Engineer: A glutamate sits right beside an arginine in a loop near the start of our target, a pair of opposite charges at the binding site. The target is large ribosomal subunit protein uL23 from Katanobacteria, or possibly one domain of it.

The target sequence is: MNTTREVILKPMMTEKTAKVTDKGVYAFSVATWANAQQIKEAVFALFGVKAINVHTIMTKGEIKRSPKSRQLFKKPNSKKAYVTIEKGKKIDIFESLKG

The starting design, a minibinder, is: DEIDFPPETFRFYLKIARLNLRRLQELAGRKDPDADEIRQKAKQVAYVLRNLRGLFERSRLRSRGERRLYERLRAAYERIVREFEAVLERVRRQ

Modelled complex:
Amino acid sequence: MNTTREVILKPMMTEKTAKVTDKGVYAFSVATWANAQQIKEAVFALFGVKAINVHTIMTKGEIKRSPKSRQLFKKPNSKKAYVTIEKGKKIDIFESLKG
Amino acid sequence: DEIDFPPETFRFYLKIARLNLRRLQELAGRKDPDADEIRQKAKQVAYVLRNLRGLFERSRLRSRGERRLYERLRAAYERIVREFEAVLERVRRQ
């Protein structure tokens, strides 16, 4: 069930994540159900580079009030992955993915 | 299964698919093609296209207000699929 679904959803390009790319670390938004092994496999399948480490962080969705209805609702959770690739390699097309 | 993926995820996969397909076409068009490079790049294109198919199957982009965007994204995907199939057929005949 989980082997053919999209794991990596988009690159994360912030000032914070840009600082780590010179250390071989790339940040992505990933599916909340994805584990580290699935993310490693997706990186290799998408970019042709081997990930040596993956660190994931779950971000809780915010609870917000609708100004129209006074109802509370919760935004979906999201997951980030910081992927370290093998030394001496780069994801060259990562810059092209910005535009 | 009704998760509404943002259009940027579709554009992300379409961009990767196009870049990898262009590279595959270049590798296949060389005077001395390397079968291993072609096979690896073809696997990458296939993987991206499979993810795109899944996105379209689960997407709610056809909802009111987004149908035109869905049709544009779908058309771009289908063009890439046709070009991918064409380059694979050319490689098989060699």
């Amino acid at each position: 069930m989980n082997t053919t679904r999209e794991v990596i959803l988009k690159p994360m390009m912030t000032e914070k994540t840009a600082k780590v790319t010179d250390k071989g670390v790339y940040a992505f938004s990933v599916a909340t159900w994805a584990n580290a092994q699935q993310i490693k496999e997706a990186v290799f399948a998408l970019f042709g580079v081997k990930a040596i480490n993956v660190h994931t962080i779950m971000t809780k969705g915010e609870i917000k009030r609708s100004p129209k209805s006074r109802q509370l609702f919760k935004k979906p959770n999201s997951k980030k992955a910081y992927v370290t690739i093998e030394k001496g390699k780069k994801i060259d097309i990562f810059e092209s993915l910005k535009g | 299964d009704e998760i509404d993926f943002p259009p940027e995820t579709f554009r992300f996969y379409l961009k990767i698919a196009r870049l990898n397909l262009r590279r595959l076409q270049e590798l296949a068009g060389r005077k001395d093609p390397d079968a291993d490079e072609i096979r690896q790049k073809a696997k990458q294109v296939a993987y991206v296209l499979r993810n795109l198919r899944g996105l379209f199957e689960r997407s709610r982009l056809r909802s009111r207000g987004e149908r035109r965007l869905y049709e544009r994204l779908r058309a771009a995907y289908e063009r890439i699929v046709r070009e991918f199939e064409a380059v694979l057929e050319r490689v098989r005949r060699q």

Analyst: That pair is the target's Arg5 and Glu6. The site continues through Ile8 to Pro11 and takes in helical residues such as Leu46, Phe47, Ile93 and Leu97, all faced by the binder's first two helices. Every structure and binding change here is a computed prediction, not an observation. Each trial is compared with the incumbent, the best design so far.

Engineer: The first trial changes the binder's Tyr13 to Ile and Gln44 to Ile. Is that a stronger or weaker binder than the start?

Analyst: Far weaker, as predicted. Tyr13, in the first helix, lies against the target's Glu6, Ile8 and Leu46 and hydrogen-bonds to the Ile8 backbone. Gln44, in the second, only grazes the target's Phe44 to Gly48. The variant has no reliable placement. Isoleucine lacks tyrosine's reach and hydroxyl, a plausible cause, though the replacements cannot be separated.

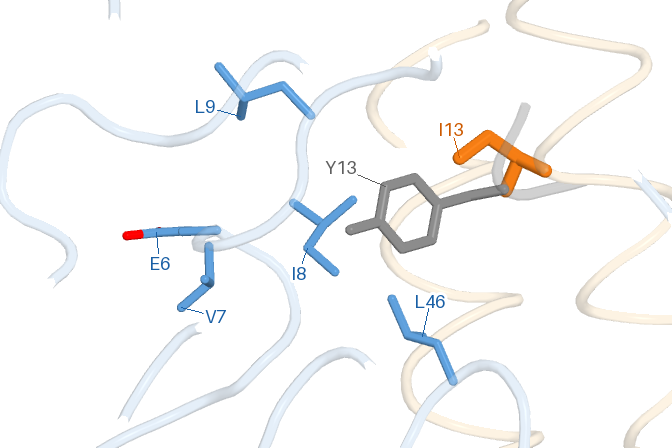
Binder Tyr13 to Ile near the target's Glu6, Ile8 and Leu46, with the old side chain gray, the new one orange and target residues blue. These views use one predicted model apiece and draw its polar contacts as dashes; only those that persist from model to model count as bonds in the text.

Engineer: Suppose Tyr13 to Val and Ile16 to Tyr were present. Would this become a poorer binder?

Analyst: Yes, a far poorer one in the prediction, again without a dependable pose. The binder's Ile16 normally rests on the target's Leu46, Phe47 and Leu97. A tyrosine might crowd that patch, while valine cannot supply Tyr13's side-chain hydrogen bond. Either could be responsible.

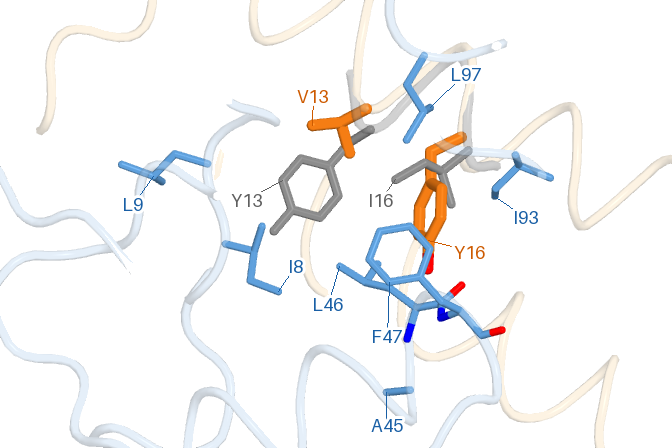
Binder Tyr13 to Val and Ile16 to Tyr, laid onto the earlier pose, near the target's Ile8, Leu46, Phe47 and Leu97.

Engineer: Does binding get worse or better with Arg58 to Glu?

Analyst: Worse, the model predicts. The binder's Arg58, on the second helix, forms a salt bridge with the target's Glu6 and lies along Arg5 despite their shared charge. Glutamate loses both and puts a negative charge near Glu6. That reversal probably outweighs a new contact between binder Lys15 and target Ile93.

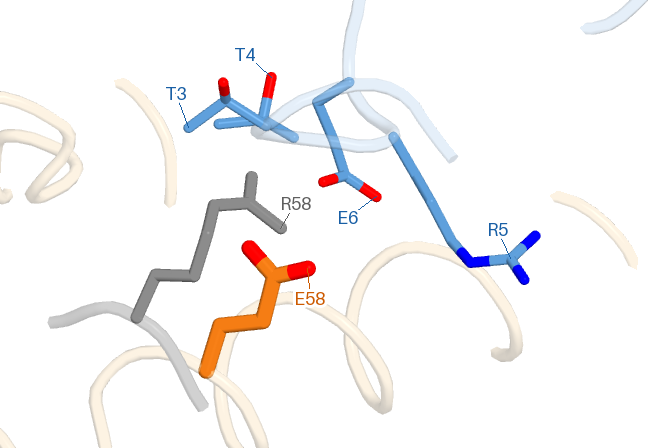
Binder Arg58 to Glu beside the target's Arg5 and Glu6.

Engineer: With Glu8 to Trp and Tyr47 to Ala, is the binder stronger or weaker?

Analyst: Neither, it is predicted about on par. Binder position 8, in the first helix, trades a salt bridge with the target's Lys10 for contact with Pro11 and Met13. In the second helix, Ala47 keeps the target's Ala45 but loses Leu46. The pose shifts, moving binder Phe12 from the target's Ile8 and Leu9 toward Phe47 and Ile93. Gains may offset losses, and the incumbent stays.

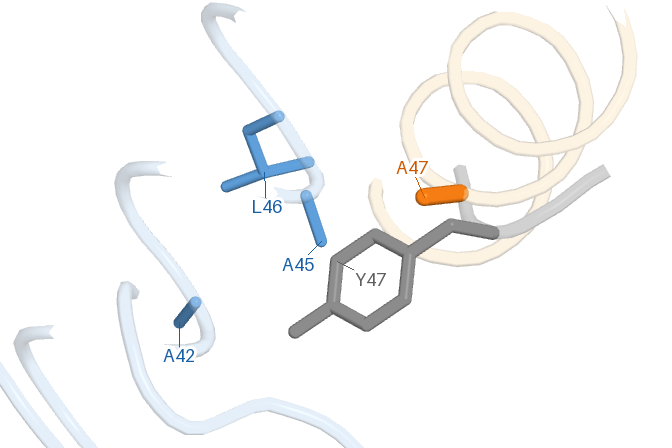
Binder Tyr47 to Ala near the target's Ala45 and Leu46.

Engineer: Would Phe12 to Val make it a poorer binder?

Analyst: Yes, a poorer one by prediction. From the first helix, the binder's Phe12 spans the target's Ile8, Leu9, Lys10, Pro11 and Leu97. Valine reaches only Pro11. Both side chains are hydrophobic, so the ring's size and shape seem to matter.

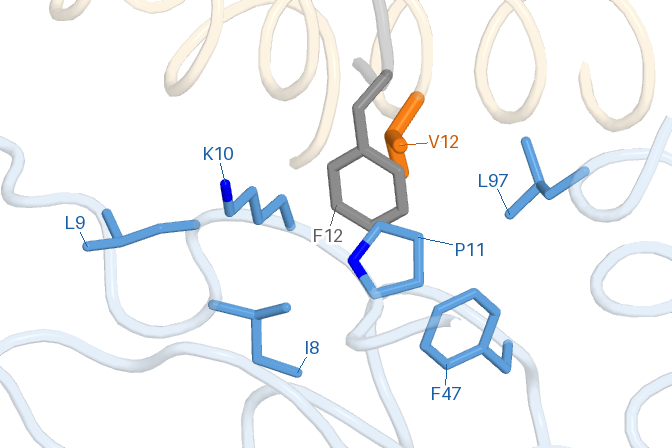
Binder Phe12 to Val among the target's Ile8 to Pro11, Phe47 and Leu97.

Engineer: Does Gly54 to Ser make binding worse or better?

Analyst: Better, most likely, so the prediction makes this the incumbent. The binder's Gly54 just brushes the target's Glu6, and serine brushes Arg5 as well. Such faint contact explains little. Serine may steady the second helix, being less flexible than glycine.

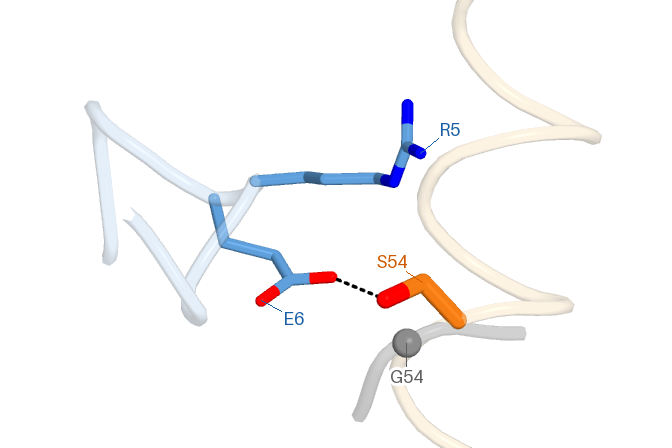
Binder Gly54 to Ser near the target's Arg5 and Glu6.

Engineer: Is the Arg64 to Glu variant stronger or weaker than that incumbent?

Analyst: Predicted binding is about level. Position 64 is in the binder's third helix, where neither side chain keeps contact with the target, which may be why reversing the charge matters so little. Arginine stays.

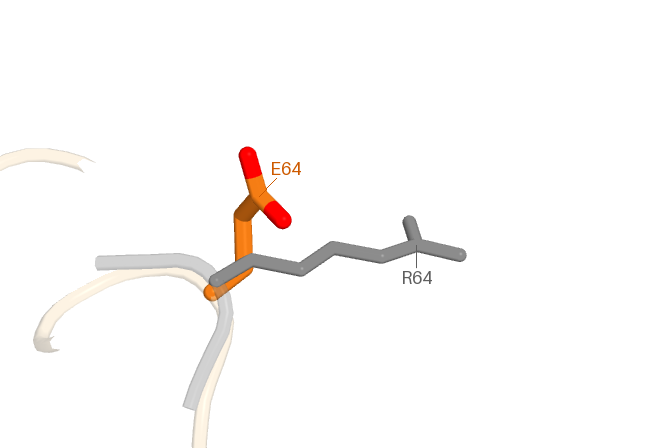
Binder Arg64 to Glu, with no target residue close enough to draw.

Engineer: Suppose we have Asn51 to Gly and Arg58 to Gln. Is the binder poorer?

Analyst: Yes, it is predicted to be. The binder's Asn51, in the second helix, lightly meets the target's Arg5 and Glu6, and glycine grazes only Glu6. Neutral Gln58 reduces the Glu6 salt bridge to a passing touch. That fits the earlier result at position 58, but glycine could also loosen the helix.

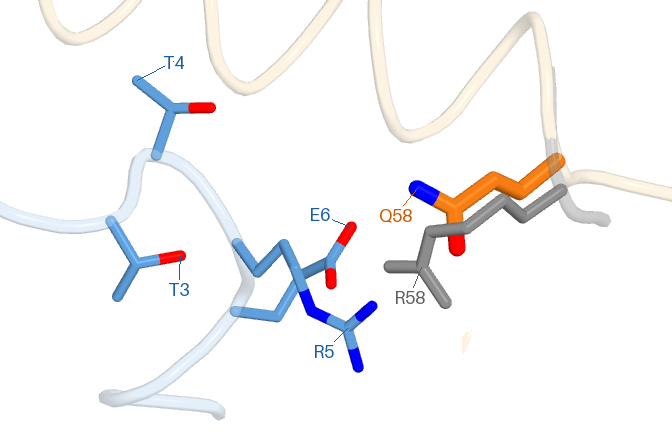
Binder Arg58 to Gln near the target's Arg5 and Glu6.

Engineer: Is binding worse or better with Tyr47 to Met and Ser54 to Asn?

Analyst: Far worse, by the computed result. Binder Met47 keeps the target's Ala45 but loses Leu46, while Asn54 skims Arg5 and Glu6 as serine does. New contacts, including a hydrogen bond from binder Gln44 to the target's Leu46 backbone, do not rescue it. The Ala47 variant also loses Leu46 yet holds level, so the contacts leave this drop unexplained.

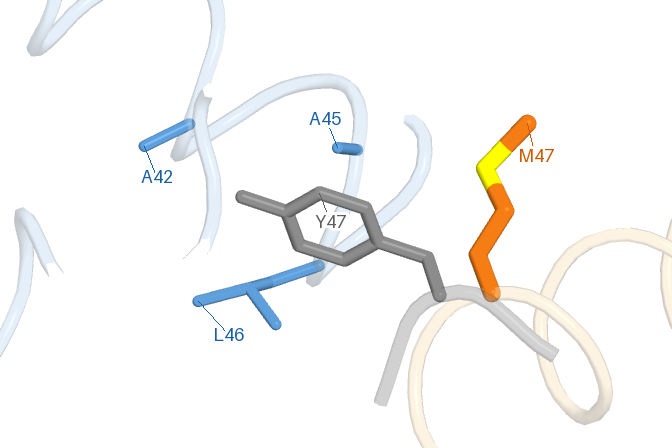
Binder Tyr47 to Met near the target's Ala45 and Leu46.

Engineer: Do Glu8 to Asp and Asp36 to Arg give a stronger or weaker binder?

Analyst: A stronger one in the model, and both are carried forward. In the incumbent, binder Glu8 hardly reaches the target's Lys10, whereas the shorter aspartate forms a salt bridge with it. Binder Asn20 also gains a hydrogen bond to the target's Leu46 backbone. Position 36, in the second helix, has no lasting contact either way. Better charge placement is a reasonable guess, but neither replacement is tested alone.

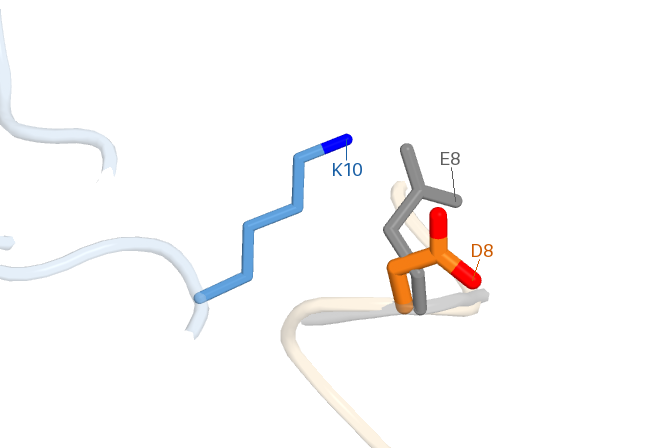
Binder Glu8 to Asp beside the target's Lys10.

Engineer: If Gly65 to Arg were added, would the binder be poorer?

Analyst: No, it is expected to be about as good as before. This third-helix binder position has no sustained target contact with either residue, so the new charge apparently finds no partner. The incumbent stays.

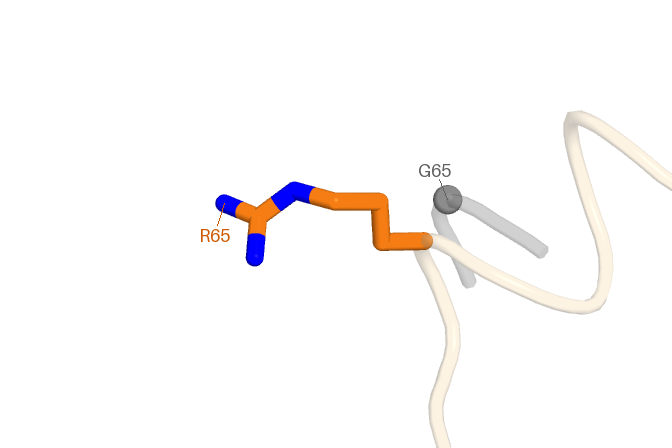
Binder Gly65 to Arg, with no target residue within drawing range.

Engineer: Does binding get worse or better with Ile16 to Thr and Lys41 to Ala?

Analyst: Better, the prediction says, and this becomes the incumbent. Binder Thr16 keeps the target's Phe47 but gives up Leu46, which binder Phe12 now reaches. Binder Arg58 gains a hydrogen bond to the target's Thr3 backbone. The smaller threonine may let the ring settle in. Position 41 has no steady contact before or after, though alanine could help by stabilizing the second helix.

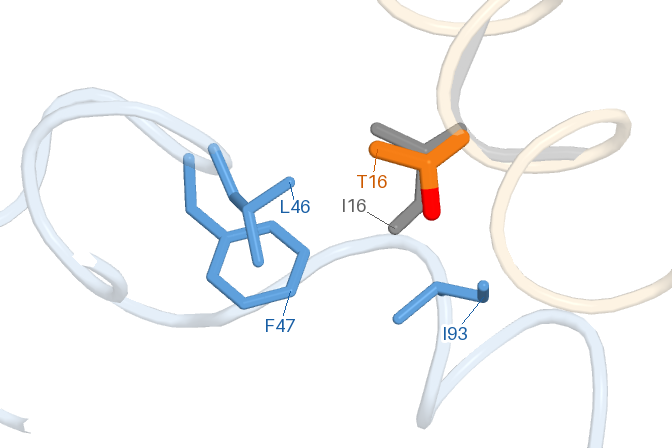
Binder Ile16 to Thr near the target's Leu46, Phe47 and Ile93.

Engineer: Is a variant with Glu2 to Phe and Tyr47 to Phe stronger or weaker?

Analyst: Neither, it is modelled as about equal and is not adopted. Position 2, in the binder's opening loop, makes no regular contact in either form. Binder Phe47 rests on the target's Ala45 and Leu46 just as tyrosine does, suggesting the hydroxyl is dispensable.

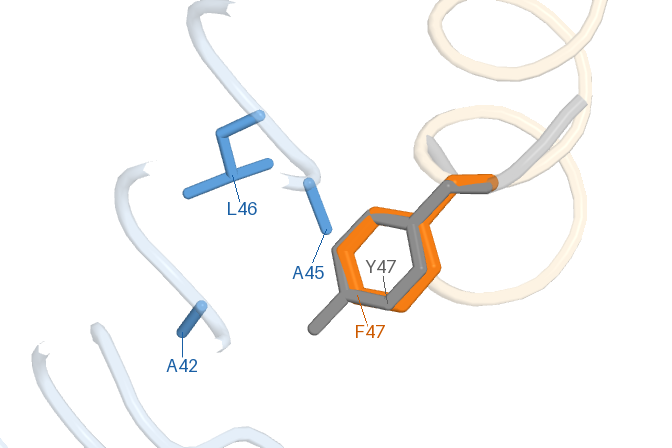
Binder Tyr47 to Phe beside the target's Ala45 and Leu46.

Engineer: Suppose Gln44 to Asn came with Tyr47 to Phe. Would that be poorer?

Analyst: No, predicted binding is much the same. Binder Asn44 turns a glancing approach into hydrogen bonds with the backbone of the target's Phe44 and Ala45. The ring at binder position 47 keeps its contacts, and binder Val48 reaches the target's Leu46. However, binder Arg58 loses its bond to the target's Thr3. These changes may cancel, and neither replacement is kept.

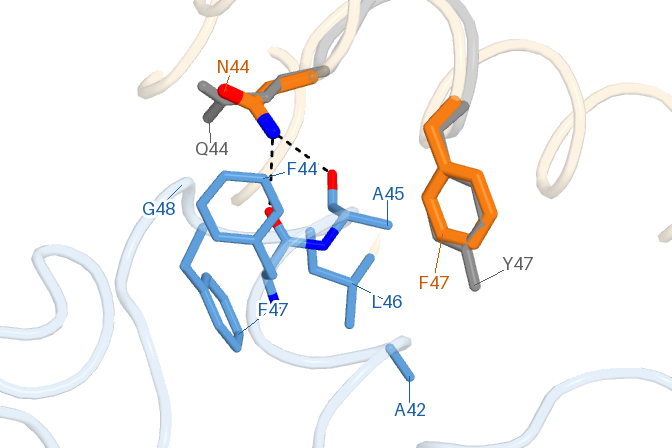
Binder Gln44 to Asn and Tyr47 to Phe near the target's Phe44 to Gly48.

Engineer: Would Asp8 to Phe and Leu55 to Met make binding worse or better?

Analyst: Far worse, as computed. Binder Phe8 lies against the target's Lys10, Pro11 and Leu97 but cannot form the salt bridge, and binder Phe12 loses the target's Ile8, Leu9 and Leu46. In the second helix, Met55 meets the target's Glu6 as leucine does. Disturbing Phe12 may contribute, but the Trp8 variant also loses the bridge and shifts Phe12 while holding level, so the cause is uncertain.

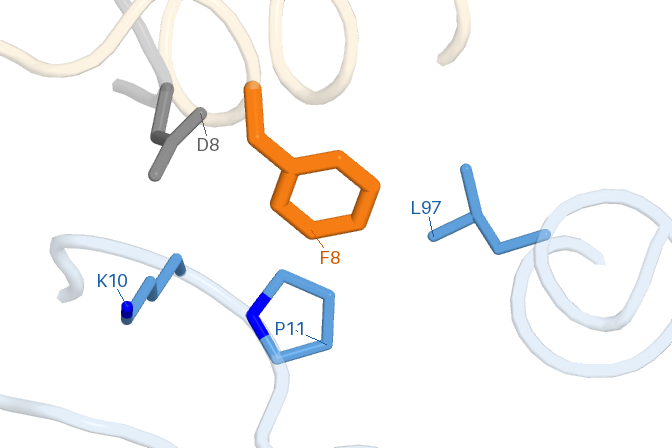
Binder Asp8 to Phe near the target's Lys10, Pro11 and Leu97.

Engineer: With Tyr13 to Leu and Arg58 to Gln, is it stronger or weaker than the incumbent?

Analyst: Weaker, in the prediction. Binder Leu13 only skims the target's Leu46, losing Glu6 and the hydrogen bond to Ile8. Binder Gln58 has no settled contact, where arginine engages the target's Thr3, Arg5 and Glu6. Both losses plausibly count, in unknown shares.

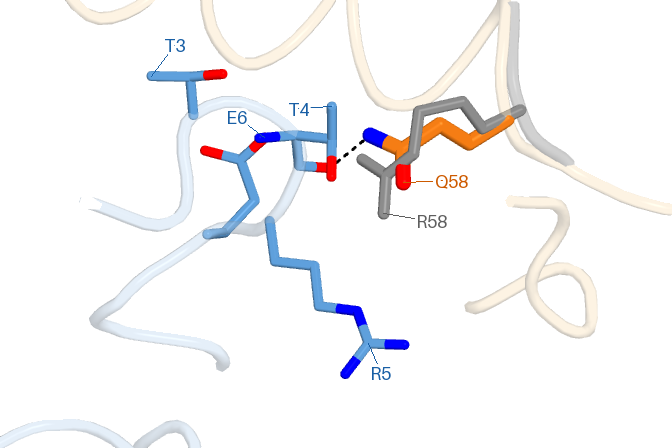
Binder Arg58 to Gln near the target's Thr3 to Glu6.

Engineer: Suppose Phe12 to Met and Gln40 to Asn were present. Would the binder be poorer?

Analyst: Yes, far poorer by prediction. Binder Met12 still reaches the target's Ile8 to Pro11 and Ile93, but loses Leu46 and Phe47. In the second helix, Asn40 loses glutamine's faint touch on the target's Phe44. As with valine, the missing ring is the likelier cause, though it is not isolated here.

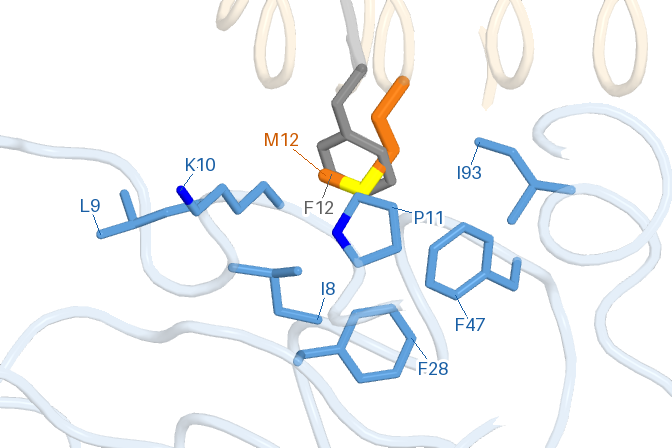
Binder Phe12 to Met among the target's Ile8 to Pro11, Phe47 and Ile93.

Engineer: Which design is best overall?

Analyst: The one carrying Glu8 to Asp, Ile16 to Thr, Asp36 to Arg, Lys41 to Ala and Gly54 to Ser. It is predicted to bind far better than the start, with a confidently modelled interface.

Its sequence is: DEIDFPPDTFRFYLKTARLNLRRLQELAGRKDPDAREIRQAAKQVAYVLRNLRSLFERSRLRSRGERRLYERLRAAYERIVREFEAVLERVRRQ

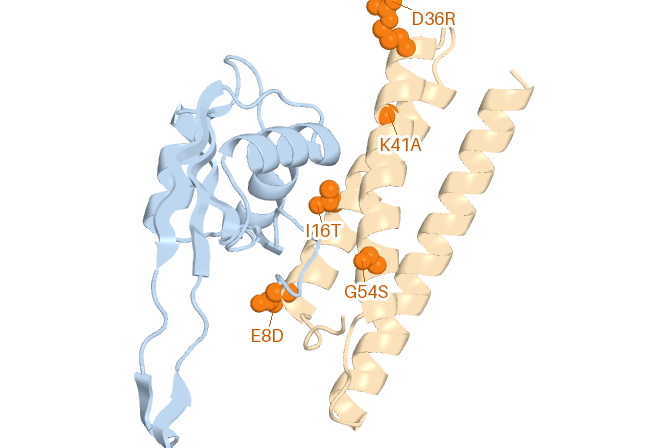
The final complex, with the target pale blue, the binder pale orange and side chains that differ from the start as orange spheres.

Engineer: So what does this target want from a binder?

Analyst: The predictions favor a broad aromatic ring at binder position 12, bridging the target's Ile8 to Pro11 stretch and its Leu46, Phe47 and Ile93. They favor arginine at 58, facing the target's Glu6, and tyrosine at 13, bonding to its Ile8 backbone, although 13 is never changed alone.

Around these, the favored binder has aspartate at 8 for the target's Lys10, a small threonine at 16 against its Phe47, and serine at 54. Of those, only serine's benefit is isolated. Either tyrosine or phenylalanine suits binder position 47. Binder Thr9 and Asn20 add hydrogen bonds to the target's backbone, while Lys15, Leu19, Asn51 and Leu55 complete the contact surface.

The predictions argue against giving up the rings at 12 and 13, or removing or reversing the positive charge at 58. The charge changes tried in the third helix, off the interface, bring no predicted gain.